# Exploring a nanobody against TsaE

The target is the tRNA threonylcarbamoyladenosine biosynthesis protein TsaE, from Bacteria candidate phyla.

Target sequence: MIPDFTMKRKTKNARETKALAKQILKNHPKHKIWLLYGDLGAGKTTFVKGLGRALGLRESQIKSPTFTFVVEFEPLIHYDLYRLDALDDLTLELLNEHLATGKRVVIEWPEKIERHLTLPHLKIRFSHEGGDQRSIEIS

Starting nanobody, numbered sequentially along the chain: QVQLVESGGGLVQAGGSLRLSCAASGSIDNFIAIGWYRQAPGKQRELVAAIILRRKLRYADSVKGRFTLSRDNAKNTVYLQMNSLKPEDTAVYYCNVLINGRYWGQGTQVTVSS

This is the structural model for those sequences.
Amino acid sequence: MIPDFTMKRKTKNARETKALAKQILKNHPKHKIWLLYGDLGAGKTTFVKGLGRALGLRESQIKSPTFTFVVEFEPLIHYDLYRLDALDDLTLELLNEHLATGKRVVIEWPEKIERHLTLPHLKIRFSHEGGDQRSIEIS
Amino acid sequence: QVQLVESGGGLVQAGGSLRLSCAASGSIDNFIAIGWYRQAPGKQRELVAAIILRRKLRYADSVKGRFTLSRDNAKNTVYLQMNSLKPEDTAVYYCNVLINGRYWGQGTQVTVSS
């Protein structure tokens, strides 16, 4: 399916990347599933810090759960699937149970699970633009 | 931090039973998932049984109907009751909790003789 909406933004630094997360939350309050694509250091975790802050968390609570693969907060469930070599039944089962709660779920490195998602979601792609600048596409 | 200590492993004849215990030294009240994995020599570690989001029980197909996962909140302990044991169940069994991190015990050996 070709997306009907694509929004593209550039950010100059981490502060702007965090602020963009708040703007997207305001503009897409019904999209509970956010898929974050991009290479290491492209701004995904910085963006999640902005999202978490907009949802009432302290930024210091938010670290990428690369080794633990998921962290659960009251307003937000944060996955990082970077180290997932093979998709297993427990990961899918856990994800489905989290989606059933109705909580917001943000997923870094979603490539291995994206074809299993049937619910509406946002795709957010991060790219380096030199220095601290980032290009962020939302569809 | 959570430390996990498994106990209850040992040698048992085929058809017998064992009960594994996993005692946690720190609070696990807010676990995301807790349960048991096993690893036989030369094989990958596999899920045996888990409680997911404090409510849903998940069993591997190979153990359904024979193994029962239970929890004693007062003792901060998770149990795996293993009945009708087969030689194929021989493995090191590991307790695992997913909470603010993933924590593993050191494992307990289960050996089922024919």

Every structure and outcome here is computed, and none has been measured.

## Round 1

Suppose the binder has tyrosine in place of Ile32, in CDR1. What happens to its binding?

Result: It likely improves. The starting design has no reliable pose, whereas Tyr32 packs against the target's Val70 and Leu94 and hydrogen-bonds to its Glu72 backbone. A large ring with a polar tip can serve both roles. This design becomes the incumbent, the best so far.

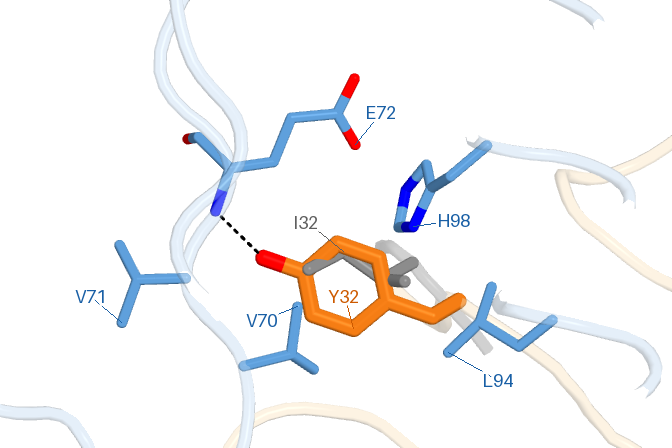
Tyrosine in place of Ile32 near the target's Val70, Glu72 and Leu94, with the old side chain gray, the new one orange and target residues blue. These views use one predicted model apiece and draw its polar contacts as dashes; the text counts only contacts that most of the models share.

## Round 2

Does tyrosine in place of the binder's Leu53, in CDR2, reduce binding?

Result: Yes, predicted binding falls. Leu53 rests against Leu94, Glu97 and His98 on a target helix. With tyrosine, no dependable pose emerges, perhaps because the ring is too bulky. Leucine stays.

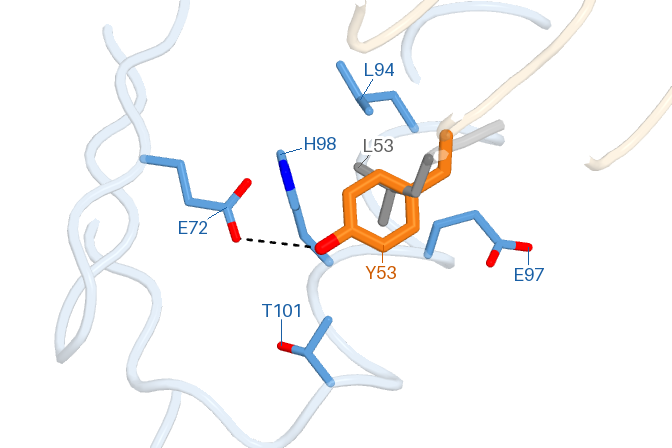
Tyrosine in place of Leu53 near the target's Leu94, Glu97 and His98.

## Round 3

Does aspartate in place of the binder's Leu53 cost us any binding?

Result: Yes, a large loss is predicted, and the pose is again uncertain. Aspartate removes hydrophobic surface and would put a negative charge near the target's Glu97. Both failed replacements suggest a need for a medium-sized nonpolar side chain.

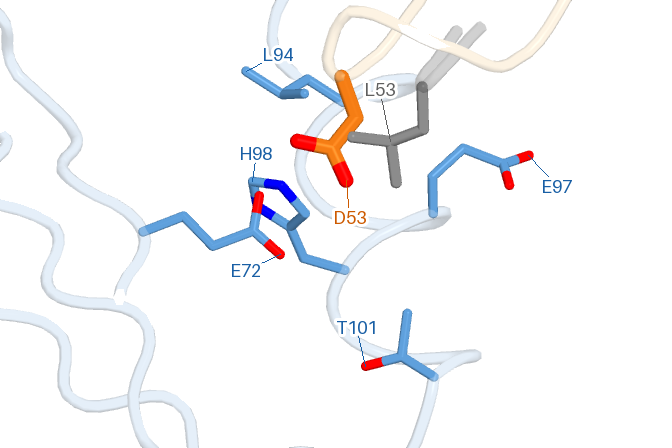
Aspartate in place of Leu53 near the target's Leu94, Glu97 and His98.

## Round 4

Does isoleucine in place of the binder's Leu98, in CDR3, disrupt association?

Result: No, modelled association is greatly promoted, and the mutation is kept. Both isomers touch the target's Phe69, Leu90 and Leu94. The binder's Arg102 trades a hydrogen bond to target Thr91 for packing on Phe69, and its Asn100 loses packing on target Thr68. These shifts hardly explain the gain, though isoleucine's branching may fit the hydrophobic patch better.

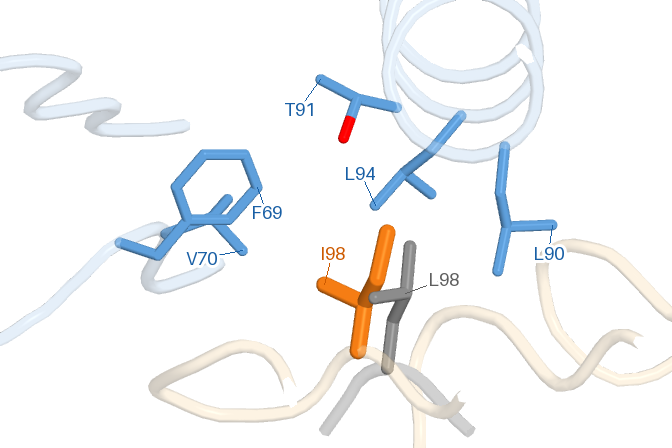
Isoleucine in place of Leu98 near the target's Phe69, Leu90 and Leu94.

## Round 5

Suppose the binder has glycine in place of Asn100, in CDR3. How does binding respond?

Result: Probably with little change. Asn100 only grazes the target's Phe67 and Thr68, while glycine forms backbone hydrogen bonds with its Phe69 and Val70. The binder's Arg102 reverses its earlier trade, possibly offsetting any benefit. The incumbent stands.

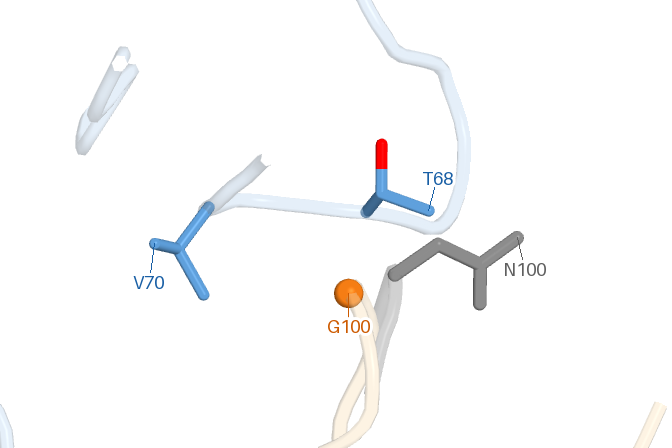
Glycine in place of Asn100 near the target's Thr68 and Val70.

## Round 6

Does serine in place of the binder's Ile98 reduce binding?

Result: Yes, predicted binding drops sharply, and no reliable pose remains. Small, polar serine presumably cannot cover the target's Phe69, Leu90 and Leu94 as isoleucine does. Isoleucine stays.

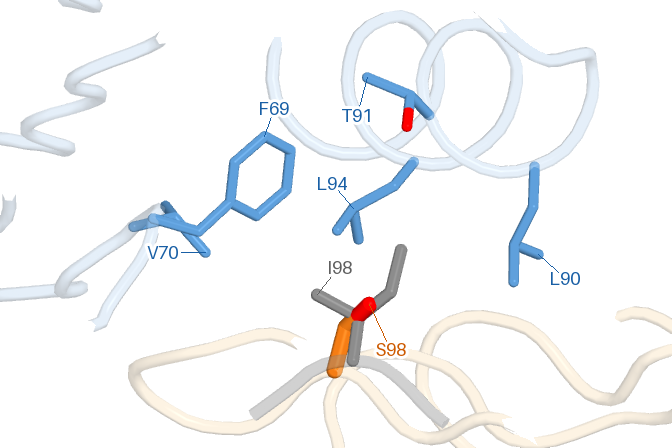
Serine in place of Ile98 near the target's Phe69, Leu90 and Leu94.

## Round 7

Do glutamine in place of Asn96 and asparagine in place of Arg102, both in the binder's CDR3, cost us binding?

Result: No, a gain is predicted, and both enter the incumbent. The longer Gln96 keeps contact with target Leu90 and adds a hydrogen bond to target Asp88. Asn102 gives up arginine's salt bridge to Asp88 but still packs on target Phe69.

Elsewhere, the binder's Tyr32, Trp104 and Asn100 backbone gain contacts with the target's Val71, Asp88 and Val70, respectively. Neither mutation can be credited alone.

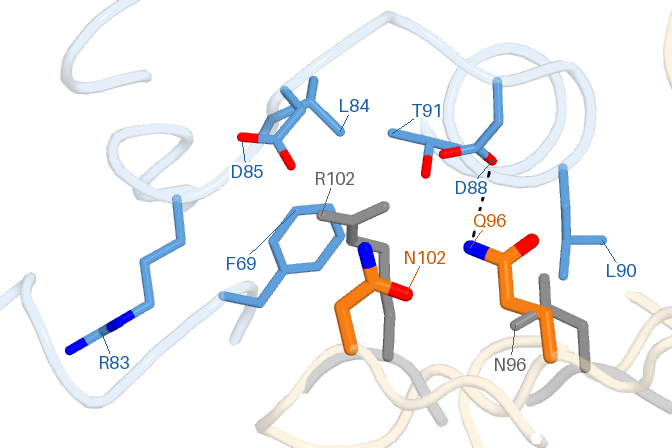
Glutamine in place of Asn96 and asparagine in place of Arg102 near the target's Phe69, Asp88 and Leu90.

## Round 8

Do threonine in place of Tyr32 and serine in place of Asn100 disrupt the binder's association?

Result: Yes, severely, in the prediction. Thr32 touches only target Leu94, abandoning the strand from Val70 to Glu72. Ser100 rests on target Thr68 and lacks Asn100's backbone bonds to Phe69 and Val70. The pair is dropped, with the blame unresolved.

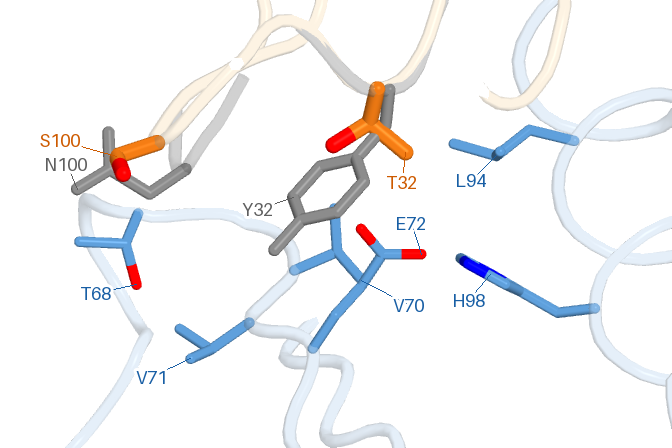
Threonine in place of Tyr32 and serine in place of Asn100 near the target's Thr68, Val70, Glu72 and Leu94.

## Round 9

Suppose the binder has methionine in place of Tyr32. What becomes of binding?

Result: It probably weakens greatly. Methionine still reaches the target's Val70, Val71 and Leu94 but loses Glu72, hydrogen bond included. The binder's Ala33 leaves Leu94, and its Asn100 loses both backbone bonds. Tyrosine stays, and seems to steady its neighbors too.

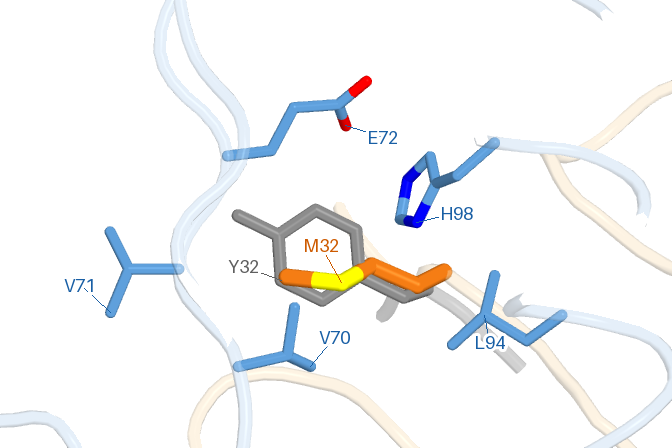
Methionine in place of Tyr32 near the target's Val70, Val71, Glu72 and Leu94.

## Round 10

Do phenylalanine in place of Ile52, in CDR2, and leucine in place of Asn100 reduce the nanobody's binding?

Result: Yes, a reduction is predicted. Phe52 keeps the target's Glu93 and Leu94 but exchanges Glu97 for Leu90, and the binder's Leu53 also loses Glu97. Leu100 retains the backbone bonds and adds target Val71. The ring may shift CDR2, though either mutation could be responsible. Neither is kept.

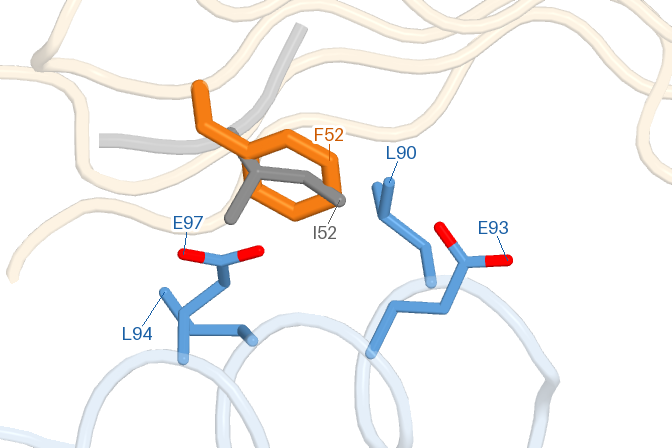
Phenylalanine in place of Ile52 near the target's Leu90, Glu93, Leu94 and Glu97.

## Round 11

Does leucine in place of the binder's Tyr32 cost us binding?

Result: Yes, a loss is expected. Leucine packs on the target's Val70, Glu72 and Leu94, but misses Val71 and has no hydroxyl to offer. The binder's Asn100 again loses its backbone bonds. Hydrophobic packing alone appears insufficient, so tyrosine remains.

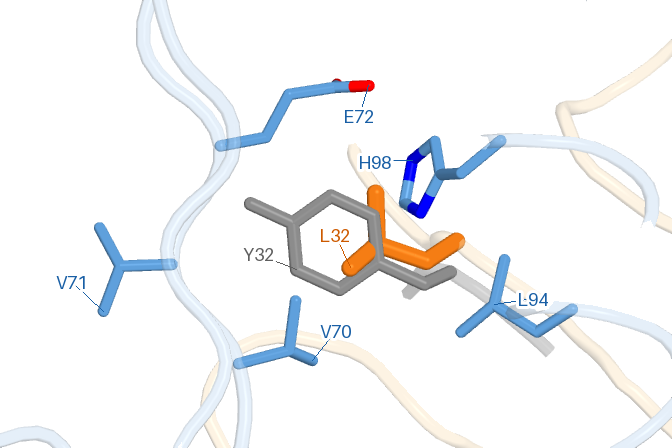
Leucine in place of Tyr32 near the target's Val70, Glu72 and Leu94.

## Round 12

Do threonine in place of Tyr32 and proline in place of Arg55, in CDR2, disrupt the binder's association?

Result: Yes, modelled association suffers heavily, and both are discarded. Thr32 again holds only target Leu94. Arg55 merely brushes the target's Glu97 and Thr101, and proline makes no lasting contact. A new salt bridge from binder Arg58 to Glu97 does not rescue the design. Losing tyrosine is the likelier cause, given rounds 9 and 11.

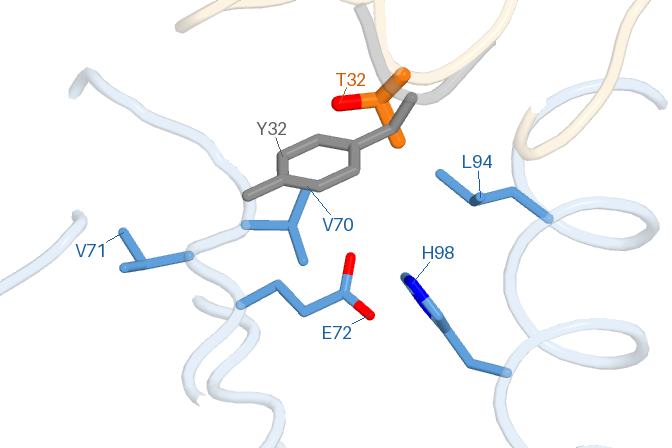
Threonine in place of Tyr32 near the target's Val70, Glu72 and Leu94.

## Round 13

Suppose the binder has isoleucine in place of Tyr32 and arginine in place of Ile52. What happens to binding?

Result: It probably becomes far weaker, so the incumbent holds. Ile32 reaches only target Leu94. Arg52 forms a salt bridge with target Glu97 but surrenders isoleucine's packing along the helix, while the binder's Ala33 and Leu53 lose Leu94. One charge pair apparently cannot repay so much lost packing.

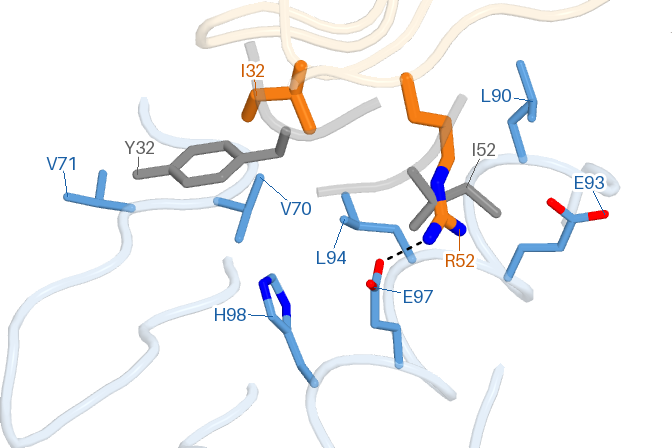
Isoleucine in place of Tyr32 and arginine in place of Ile52 near the target's Val70, Leu94 and Glu97.

## Round 14

Do tryptophan in place of Gln96 and lysine in place of Ile98 reduce the nanobody's binding?

Result: Yes, drastically, according to the prediction, which finds no trustworthy pose. Tryptophan may crowd glutamine's site by the target's Asp88 and Leu90, and lysine would bring a charge into the patch of Phe69, Leu90 and Leu94. Either could suffice, and neither is kept.

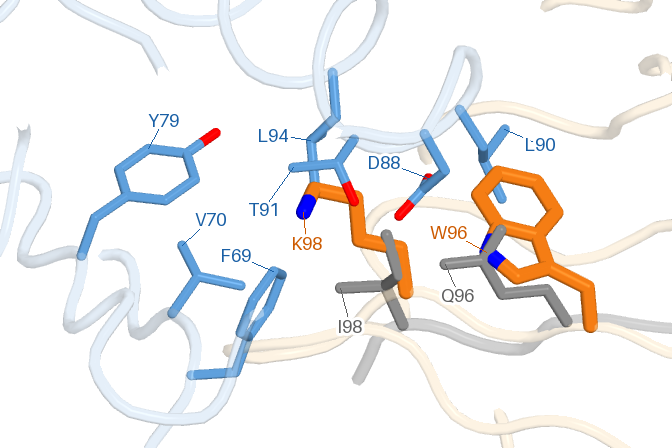
Tryptophan in place of Gln96 and lysine in place of Ile98, laid onto the earlier design's pose near the target's Phe69, Asp88, Leu90 and Leu94.

## Round 15

Do lysine in place of the binder's Asn100 and glycine in place of its Asn102 cost us binding?

Result: Yes, predicted binding declines. Lys100 packs on target Thr68 and loses the backbone bonds to Phe69 and Val70. Gly102, lacking a side chain, scarcely meets Phe69. New hydrogen bonds from the binder's Tyr37 and Gly101 seem not to compensate, and both asparagines stay.

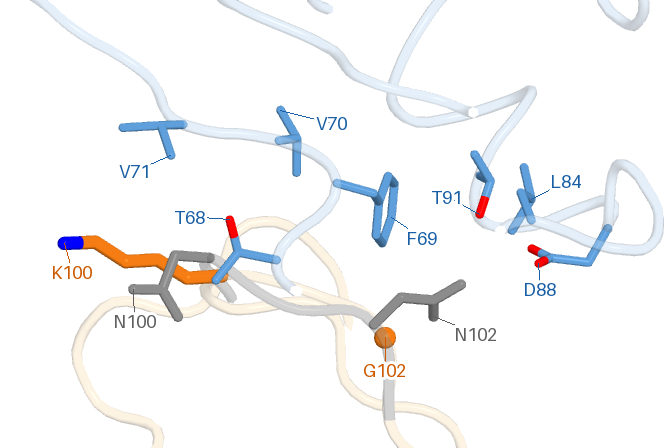
Lysine in place of Asn100 and glycine in place of Asn102 near the target's Thr68, Phe69 and Val70.

## Round 16

Does serine in place of the binder's Asn100, by itself, disrupt association?

Result: No, predicted association is essentially unaffected, and the incumbent stays. Serine preserves the backbone bonds to the target's Phe69 and Val70, which need no asparagine side chain. This points to Thr32 as the main problem in round 8.

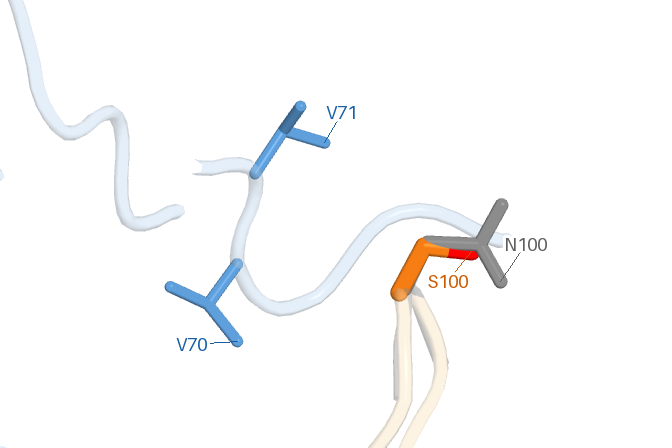
Serine in place of Asn100 near the target's Val70 and Val71.

## Round 17

Suppose the binder has phenylalanine in place of both Ile34, in CDR1, and Ile98. How does binding fare?

Result: It probably weakens greatly, and the pair is rejected. Position 34 only skims target Leu90 with either residue. Phe98 keeps the target's Phe69, Thr91 and Leu94 but loses Leu90. The binder's Tyr32 loses target Val71, and its Asn100 loses both backbone bonds. Added bulk at either position may distort the fit.

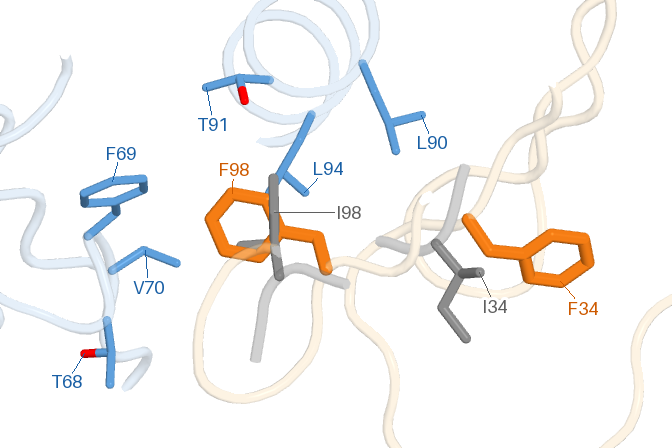
Phenylalanine in place of Ile34 and Ile98 near the target's Phe69, Leu90, Thr91 and Leu94.

## Round 18

Does leucine in place of the binder's Asn100, by itself, reduce binding?

Result: Yes, predicted binding falls, so asparagine stays. Leu100 packs on target Thr68 and loses the bonds to Phe69 and Val70, while binder Gly101 bonds to the Thr68 backbone. Smaller residues seem to suit this loop better, although those bonds survive leucine in round 10, so their loss may not be the whole explanation.

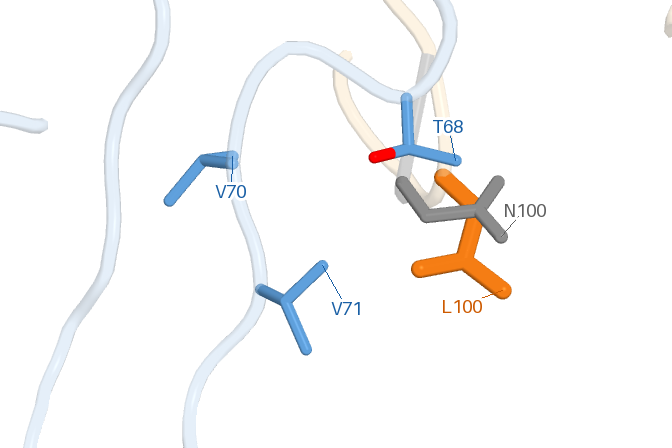
Leucine in place of Asn100 near the target's Thr68, Val70 and Val71.

## What this target wants

The best design comes from round 7 and carries Tyr32, Gln96, Ile98 and Asn102. It has a confidently modelled interface and far better predicted binding than the start.

Final sequence: QVQLVESGGGLVQAGGSLRLSCAASGSIDNFYAIGWYRQAPGKQRELVAAIILRRKLRYADSVKGRFTLSRDNAKNTVYLQMNSLKPEDTAVYYCQVIINGNYWGQGTQVTVSS

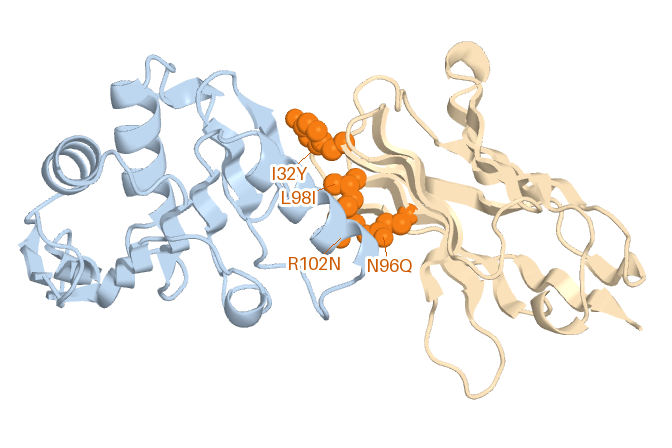
The final complex, with the target pale blue, the binder pale orange and side chains that differ from the start as orange spheres.

The predictions favor close hydrophobic packing on the target's Phe69, Leu90 and Leu94. On the binder, that means isoleucine at 98, supported by Ile52 and Leu53 along the helix. Tyrosine is preferred at binder position 32, where it spans target strand and helix and hydrogen-bonds to the Glu72 backbone.

Polar contacts surround this core. The binder's Gln96 and Asn102 are favored as a pair, meeting target Asp88 and Phe69. Binder position 100 pairs with the target backbone and accepts asparagine, serine or, in an earlier design, glycine. The binder's Tyr37 bonds to Asp88, and its Lys56 and Arg58 form salt bridges with target Glu97 and Glu93, though these three are never varied.

The predictions argue against replacing the binder's Tyr32, putting tyrosine or aspartate at 53, or putting serine at 98 or leucine at 100. Rings or positive charges at 52 and 98 also look unfavorable, although that evidence comes only from paired mutations.